# Minibinder replacements at a surface of DrrA

The binder covered a surface of helices, loops and short strands on DrrA, the bacterial daunorubicin/doxorubicin resistance ATP-binding protein. All structures and effects on binding described here were computed, not measured in a laboratory.

Target sequence: MTALSLSQVSYQYPDTDLPVVKDVTLQISNGMRFGLFGPNGAGKTTLMSLMTGILTPQKGEIKINDITPSDTMKYRRQFGYVPQDFAFYPELTPAENLEFFGAWLGLDDKQIKQQTHHLLSRFGLWDVRNKAVSKFSGGMKRRVNIAIGVMNNPSVLFLDEPTTGVDVQSRIAITEFLLELSLQGTTLIYTSHQLKEAEALCDYIALIDDGKIIACNTLSHLLEKDHVATLEDLFLKLTGKDYRD

Starting 72-residue minibinder: MDKEYKFTYKVLKKIKNKKNKPLLFQFFLFSDIDFDFDEDDEDDEEFDEKVDEFVDKLEKHVERFVKKRKKR

Folding the sequences together gives this model.
């Protein structure tokens, strides 16, 4: 079953001359750990913004669980979003942040209480639940950011570079949590410029360059088909350019 | 050009310049946009006013929670 589909999707920012996303077609199956990789400026952020419905495509169609973005409320309740930049109130505690976002997402008081306890306990933040997030390490802040993104217990989770700038222990803990979500049936849609994370986290890889999907398959199939050892080498073979951030 | 497409782009552009950009982005992402795009919205000034009104509503939602916490 398909969790997310894009059919011939194109997008051009209104004050620019050329499309940033060019005729993209993708199918992402339920429970898949999907990774979108490409150099900076390739269209990753714009494509993610289209998938979440924050931007409306000029051409093509996007669906999550067969729901189109035209039914905005129903569409946005299908997913959670973990932005790269921290999207929390640093002067508030982690519990206060989760309670606020839970209410915003339409959870009732019982759901908010149960989910807040669950997530803070799972991330090892329960003992510091009464400290302002501003006092947390970068890794602890990243875990709060992720907890907010999963507060509504979504079937699809979008993650924009979720382990950037964190210590090794935090990166491992975050990766383990995401793998647990996937094993429980959550579809992960992951973006990163760091190709090494593809091997650790993703079942299925799309490479994007210049607004186009240039390769899309399992990691093993992509490497075997073109007789390359790494995704960096594949990118060079397909584009004639070194993979650069 | 589809009016929804233009509206969302302009909201994003204004949010990028705001102090609380990441918070505003999360709230925009999960907001229910109930905005009436009629055929007579050919006036760019009226359209921009609707964009500004929406951004102001987002900012007020962000601020409302913080103010309640300061009182407690």
């Amino acid at each position: 079953m398909t969790a997310l589909s894009l059919s011939q999707v194109s997008y051009q920012y209104p004050d620019t001359d050329l499309p940033v996303v060019k005729d993209v077609t993708l199918q992402i199956s339920n429970g898949m750990r999907f990774g979108l990789f490409g150099p900076n400026g390739a269209g990753k952020t714009t494509l993610m913004s289209l998938m979440t419905g924050i931007l409306t495509p000029q051409k093509g169609e996007i669906k999550i669980n067969d729901i189109t973005p035209s039914d905005t409320m129903k569409y946005r309740r299908q997913f959670g979003y973990v932005p790269q930049d921290f999207a929390f109130y640093p002067e508030l505690t982690p519990a206060e942040n989760l309670e606020f976002f839970g209410a915003w997402l339409g959870l009732d008081d019982k759901q908010i209480k149960q989910q807040t306890h669950h997530l803070l306990s799972r991330f090892g933040l329960w003992d510091v639940r009464n400290k302002a997030v501003s006092k947390f390490s970068g890794g602890m802040k990243r875990r709060v950011n992720i907890a907010i993104g999963v507060m509504n217990n979504p079937s699809v989770l979008f993650l924009d570079e979720p382990t950037t700038g964190v210590d090794v222990q935090s990166r491992i803990a975050i990766t383990e949590f995401l793998l647990e979500l996937s094993l429980q049936g959550t579809t992960l849609i992951y973006t990163s410029h760091q190709l090494k994370e593809a091997e650790a986290l993703c079942d299925y890889i799309a490479l994007i360059d210049d607004g186009k999907i240039i390769a899309c398959n399992t990691l093993s199939h992509l490497l075997e088909k073109d007789h390359v050892a790494t995704l960096e080498d594949l990118f060079l073979k397909l584009t004639g350019k070194d993979y650069r951030d | 050009m589809d009016k929804e497409y233009k509206f969302t782009y302009k909201v994003l552009k204004k949010i990028k310049n705001k102090k609380n950009k990441p918070l505003l982005f999360q709230f925009f992402l999960f907001s229910d946009i109930d905005f009436d795009f009629d055929e007579d919205d050919e006036d760019d000034e009226e359209f921009d006013e609707k964009v500004d009104e929406f951004v102001d509503k987002l900012e007020k939602h962000v601020e409302r929670f913080v103010k309640k916490r300061k009182k407690r």

The starting sequence, which had no reliable modelled pose, served as the first lead. Each design was built on the current lead and compared with it.

## L23Q and V62I

Binder Leu23, in helix 2, and Val62, in helix 3, had no assignable contacts. With both replacements, predicted affinity fell. The pose remained uncertain and offered no explanation.

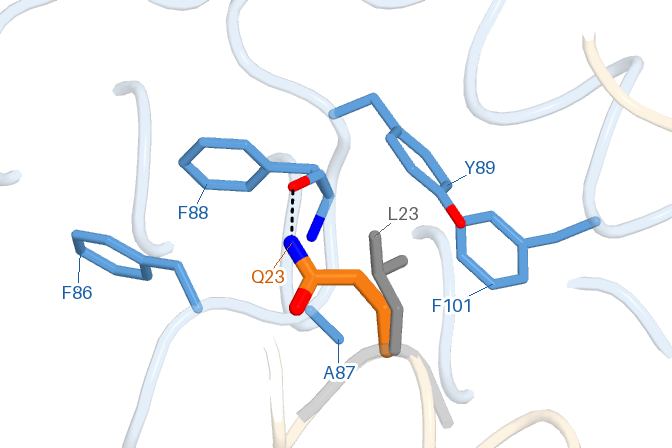
L23Q near target Ala87, Phe88 and Tyr89, with the old side chain gray, the new one orange and target residues blue. In every panel, a dashed line is a polar contact in that particular model; a bond that most other predictions lack is treated as absent in the text.

## P22L, F65I and R69T

Binder Pro22, in helix 2, and Phe65 and Arg69, in helix 3, likewise had no known partners. This form was predicted to grip the target less tightly. Again no dependable pose emerged, and the starting sequence remained the lead.

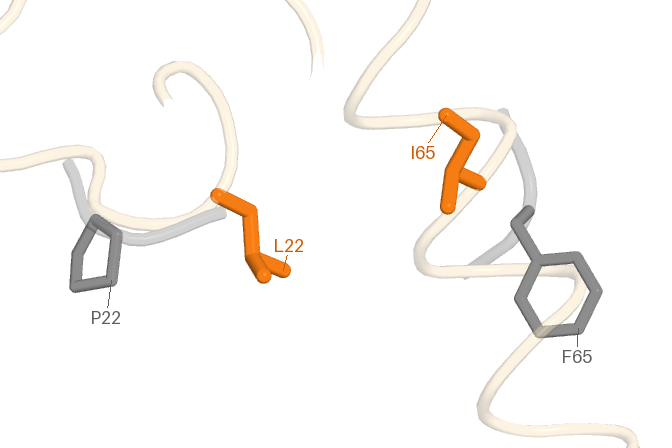
P22L and F65I, with the old binder overlaid on the new pose and no target residue close enough to draw.

## V62Y and V66K

This design replaced two helix 3 valines whose contacts were undefined. The pair was predicted to strengthen binding and was carried forward. Tyr62 lay against target Tyr89 and Phe100, while Lys66 found no lasting partner. The aromatic ring plausibly anchored the helix, although neither replacement was tested alone.

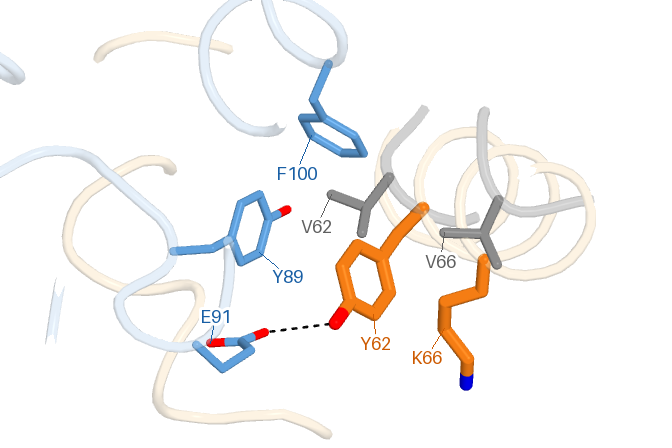
V62Y and V66K with target Tyr89, Glu91 and Phe100, the old binder overlaid on the new pose.

## F30A

Binder Phe30, in helix 2, contacted target Phe79, Gly80, Phe101 and Leu105. Predicted affinity increased after F30A, and this design became the current lead. Ala30 retained Phe101 and Leu105. Binder Asn20 gained a hydrogen bond to the target's Phe86 backbone, Pro22 reached Pro83, and the Phe28 backbone bonded to Arg76. In this background, the smaller residue may have let the helix settle.

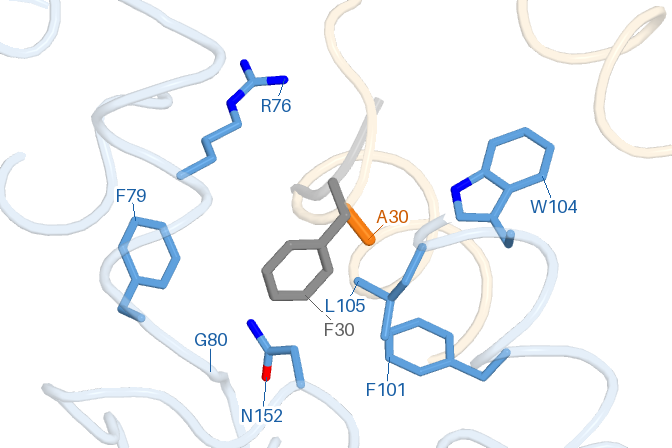
F30A with target Phe79, Gly80, Phe101 and Leu105.

## Y5Q and F27L

Binder Tyr5, in a loop, had no stable contact, while Phe27, in helix 2, lay against target Tyr89, Phe100, Phe101 and Trp104. The replacements decreased predicted affinity and were discarded. Gln5 hydrogen-bonded to target Thr56, and Leu27 lost Tyr89. The pose moved, forming other contacts but breaking the Asn20 bond and separating binder Leu29 from target Phe79, which may explain the decline.

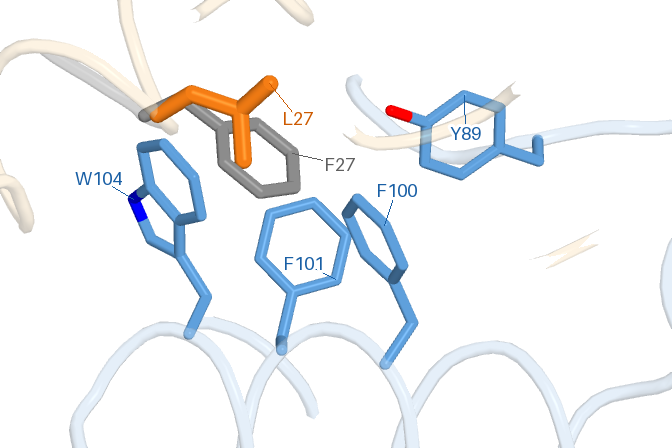
F27L with target Tyr89, Phe100, Phe101 and Trp104.

## F27L and F28L

F27L was next paired with a replacement of binder Phe28, which rested on target Arg76 and hydrogen-bonded to it through the backbone. Together they appeared to favor binding in the model, and both entered the lead. Leu27 kept Phe100, Phe101 and Trp104, while Leu28 reached Ile54 and retained the backbone bond. That nonpolar contact may have helped, and the effect of F27L evidently depended on its companion.

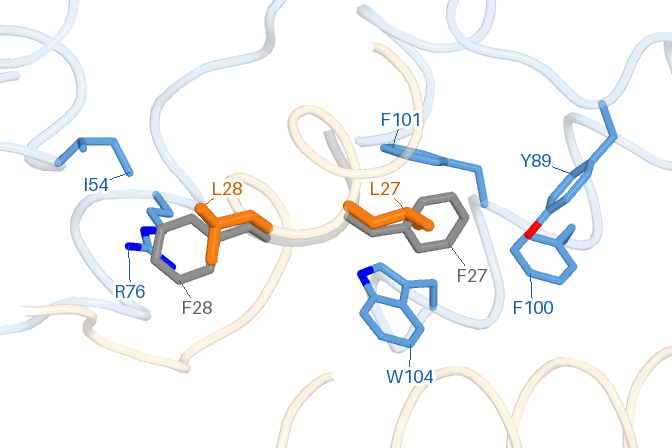
F27L and F28L with target Ile54, Arg76, Phe100, Phe101 and Trp104.

## L23H, Y62F and R69K

Binder Leu23 contacted target Ala87, Phe88 and Tyr89, and Tyr62 contacted Tyr89 and Phe100. Arg69 touched Leu92 and formed a salt bridge with Glu96. With these replacements, predicted affinity fell, so the lead stood. Phe62 kept its partners, but His23 lost Phe88 and Tyr89, and Lys69 lost Leu92 and the salt bridge. Either loss could have contributed.

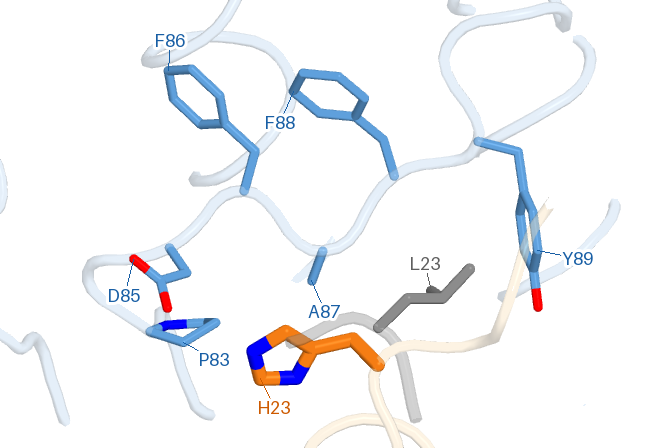
L23H with target Pro83, Ala87, Phe88 and Tyr89.

## A30F

Binder Ala30 touched target Phe101 and Leu105. The A30F form was predicted to grip about as tightly, and alanine was retained. Phe30 added a contact with target Gly149 and a backbone hydrogen bond to Arg77. The earlier benefit of removing this ring therefore seemed to depend on context, perhaps on the neighbors at positions 27 and 28.

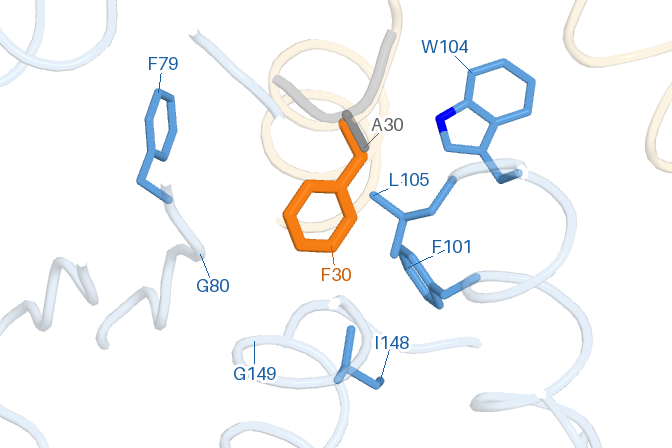
A30F with target Phe101, Leu105 and Gly149.

## L23F, Q26Y and K57W

Binder Leu23 lay on target residues 87–89. Gln26 hydrogen-bonded to the target's Tyr81 backbone and touched Phe101, while Lys57, in helix 3, rested on Trp104. The replacements were predicted to make binding much weaker and were dropped. No reliable pose remained. The added rings may have crowded the interface, but their effects could not be separated.

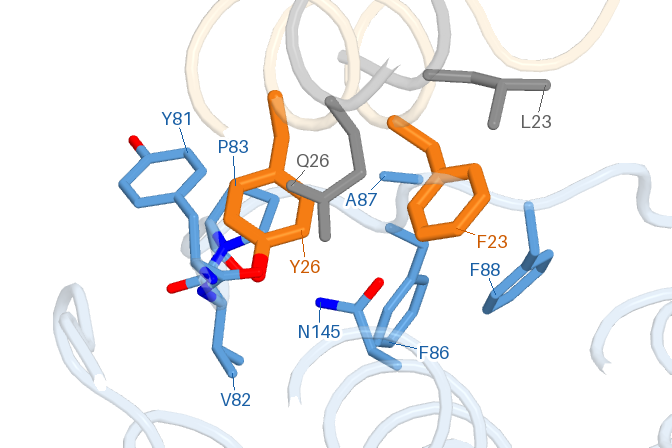
Q26Y and L23F, overlaid on the earlier design's pose, with target Tyr81, Pro83, Ala87 and Phe88.

## P22K and L23W

Binder Pro22 contacted target Asp85 and Ala87, beside Leu23 on residues 87–89. Predicted affinity decreased relative to the current lead, which was kept. Lys22 formed a salt bridge with Asp85, while Trp23 lost Ala87. The charge pair apparently failed to offset a poorer fit or the loss of proline's rigidity.

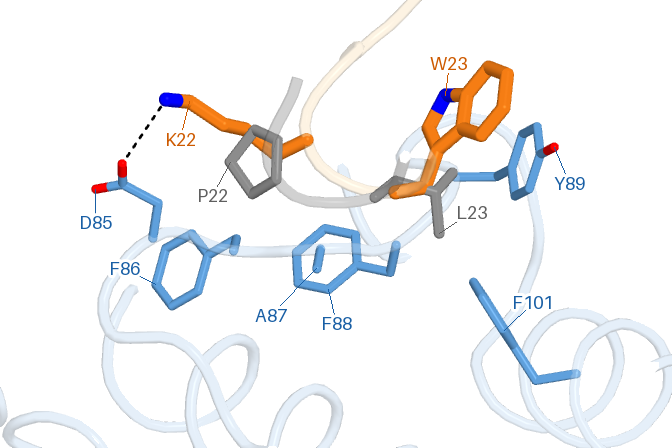
L23W and P22K with target Asp85, Ala87, Phe88 and Tyr89.

## I33V, F37L and L58A

In a binder loop, the Ile33 backbone hydrogen-bonded to target Arg76, and Phe37 touched Ile54. Leu58, in helix 3, contacted Phe100 and Trp104. The replacements lowered predicted affinity and were not retained. Val33 kept its bond, Leu37 lost Ile54, and Ala58 only grazed Trp104. Binder Tyr62 gained a hydrogen bond to target Glu91, but Phe65 and Arg69 left Leu92, suggesting that shortening Leu58 unsettled helix 3.

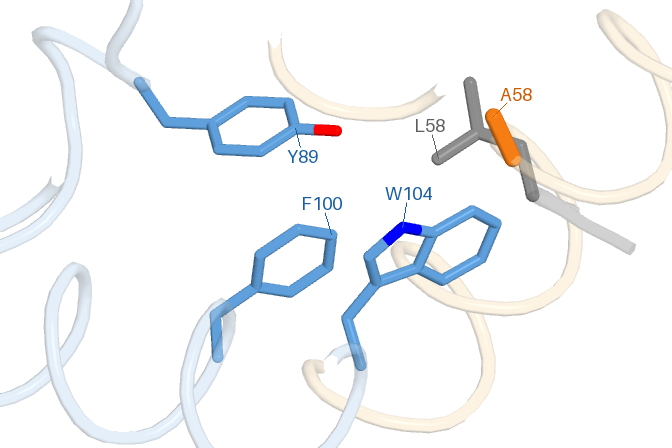
L58A with target Tyr89, Phe100 and Trp104.

## P22D and L28K

Binder Pro22 lay against target Asp85 and Ala87, and Leu28 against Ile54. The pair appeared to disfavor binding in the model, leaving the lead unchanged. Asp22 hydrogen-bonded to the Asp85 backbone but brought like charges together. Lys28 kept the backbone bond to Arg76 and lost Ile54. Repulsion and reduced nonpolar contact were both plausible causes.

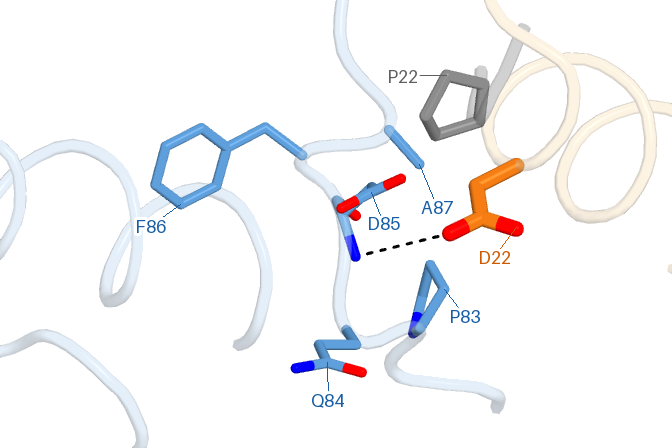
P22D with target Pro83, Asp85 and Ala87.

## L27V and Y62I

Binder Leu27 contacted target Phe100, Phe101 and Trp104, while Tyr62 contacted Tyr89 and Phe100. With both replaced, predicted affinity fell sharply, and the design was discarded. The pose shifted, leaving Val27 on Phe101 alone and Ile62 on Trp104. These shorter, beta-branched side chains probably could not span the aromatic patch.

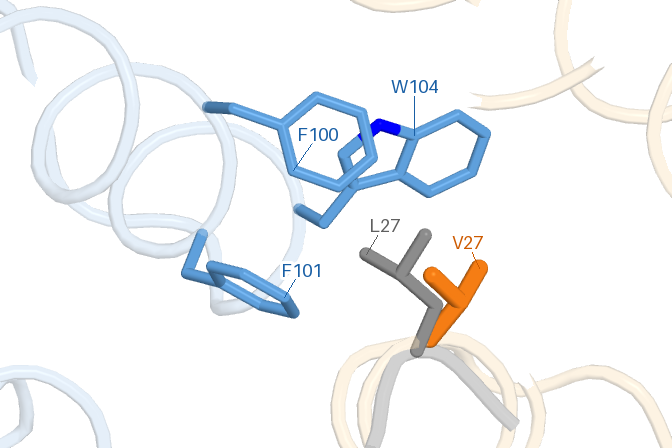
L27V with target Phe100, Phe101 and Trp104.

## F37Q

Binder Phe37 touched target Ile54 from its loop. The F37Q form was predicted to hold the target about as tightly and was not adopted. Gln37 made no persistent contact, but binder Phe35 moved onto Ile54, possibly compensating.

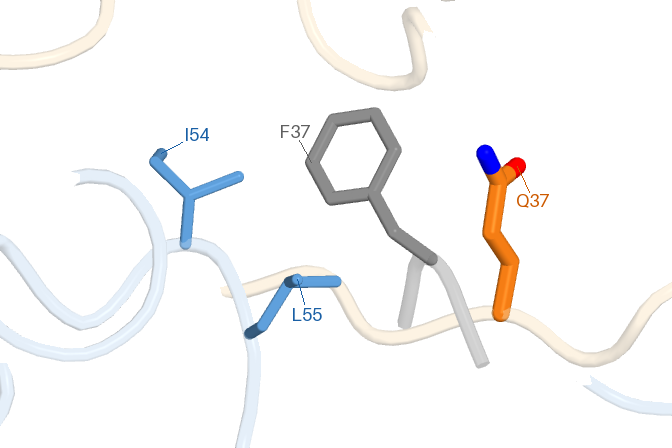
F37Q with target Ile54 and Leu55.

## A30T, I33V and D36E

Binder Ala30 touched target Phe101 and Leu105, the Ile33 backbone bonded to Arg76, and loop residue Asp36 had no regular partner. The replacements were predicted to strengthen binding and were kept. Thr30 retained Leu105, hydrogen-bonded to Trp104 and bonded through its backbone to Arg77. Val33 and Glu36 only brushed the target. Several backbone bonds to Arg76 disappeared, while binder Tyr5 reached target Ile54 and Leu55. Threonine's hydroxyl offered a plausible explanation, though its contribution was not isolated.

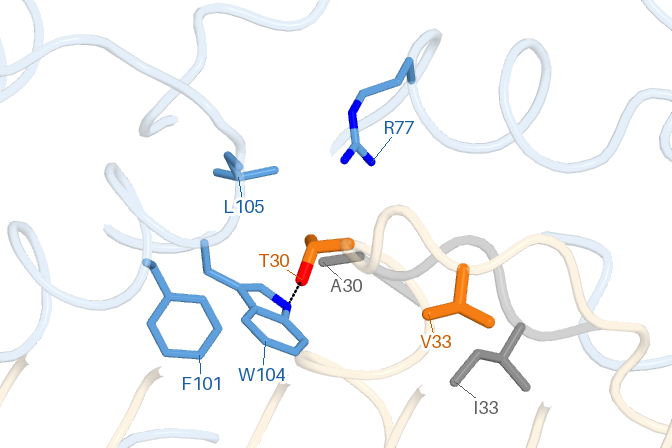
A30T and I33V with target Arg77, Phe101, Trp104 and Leu105.

## Final design and interface preferences

The best design carried F27L, F28L, F30T, I33V, D36E, V62Y and V66K. Its predicted binding was far better than that of the start, with a confidently modelled interface.

Final sequence: MDKEYKFTYKVLKKIKNKKNKPLLFQLLLTSDVDFEFDEDDEDDEEFDEKVDEFVDKLEKHYERFKKKRKKR

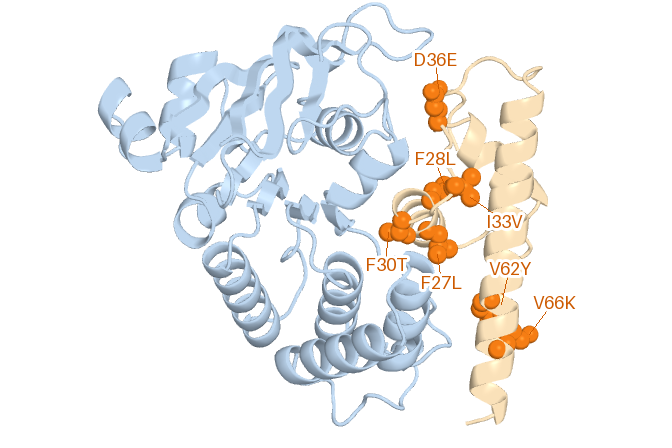
The final complex, with the target pale blue, the binder pale orange and side chains differing from the start as orange spheres.

The predictions favored nonpolar coverage of target Tyr89, Phe100, Phe101 and Trp104, supplied by binder leucines at 23, 27 and 58 and tyrosine at 62. Around this core, they favored binder Pro22 beside target Asp85, Gln26 bonded to the Tyr81 backbone, Phe65 on Leu92 and Arg69 paired with Glu96. The best design also had leucine at 28 and a small hydrogen-bonding threonine at 30, although position 30 tolerated a ring in one background and position 37 tolerated glutamine.

The predictions disfavored designs with rings at binder positions 23 or 26, charges at 22 or 28, valine at 27, alanine at 58 or isoleucine at 62. Because these replacements were all tested in combinations, their individual costs remained uncertain.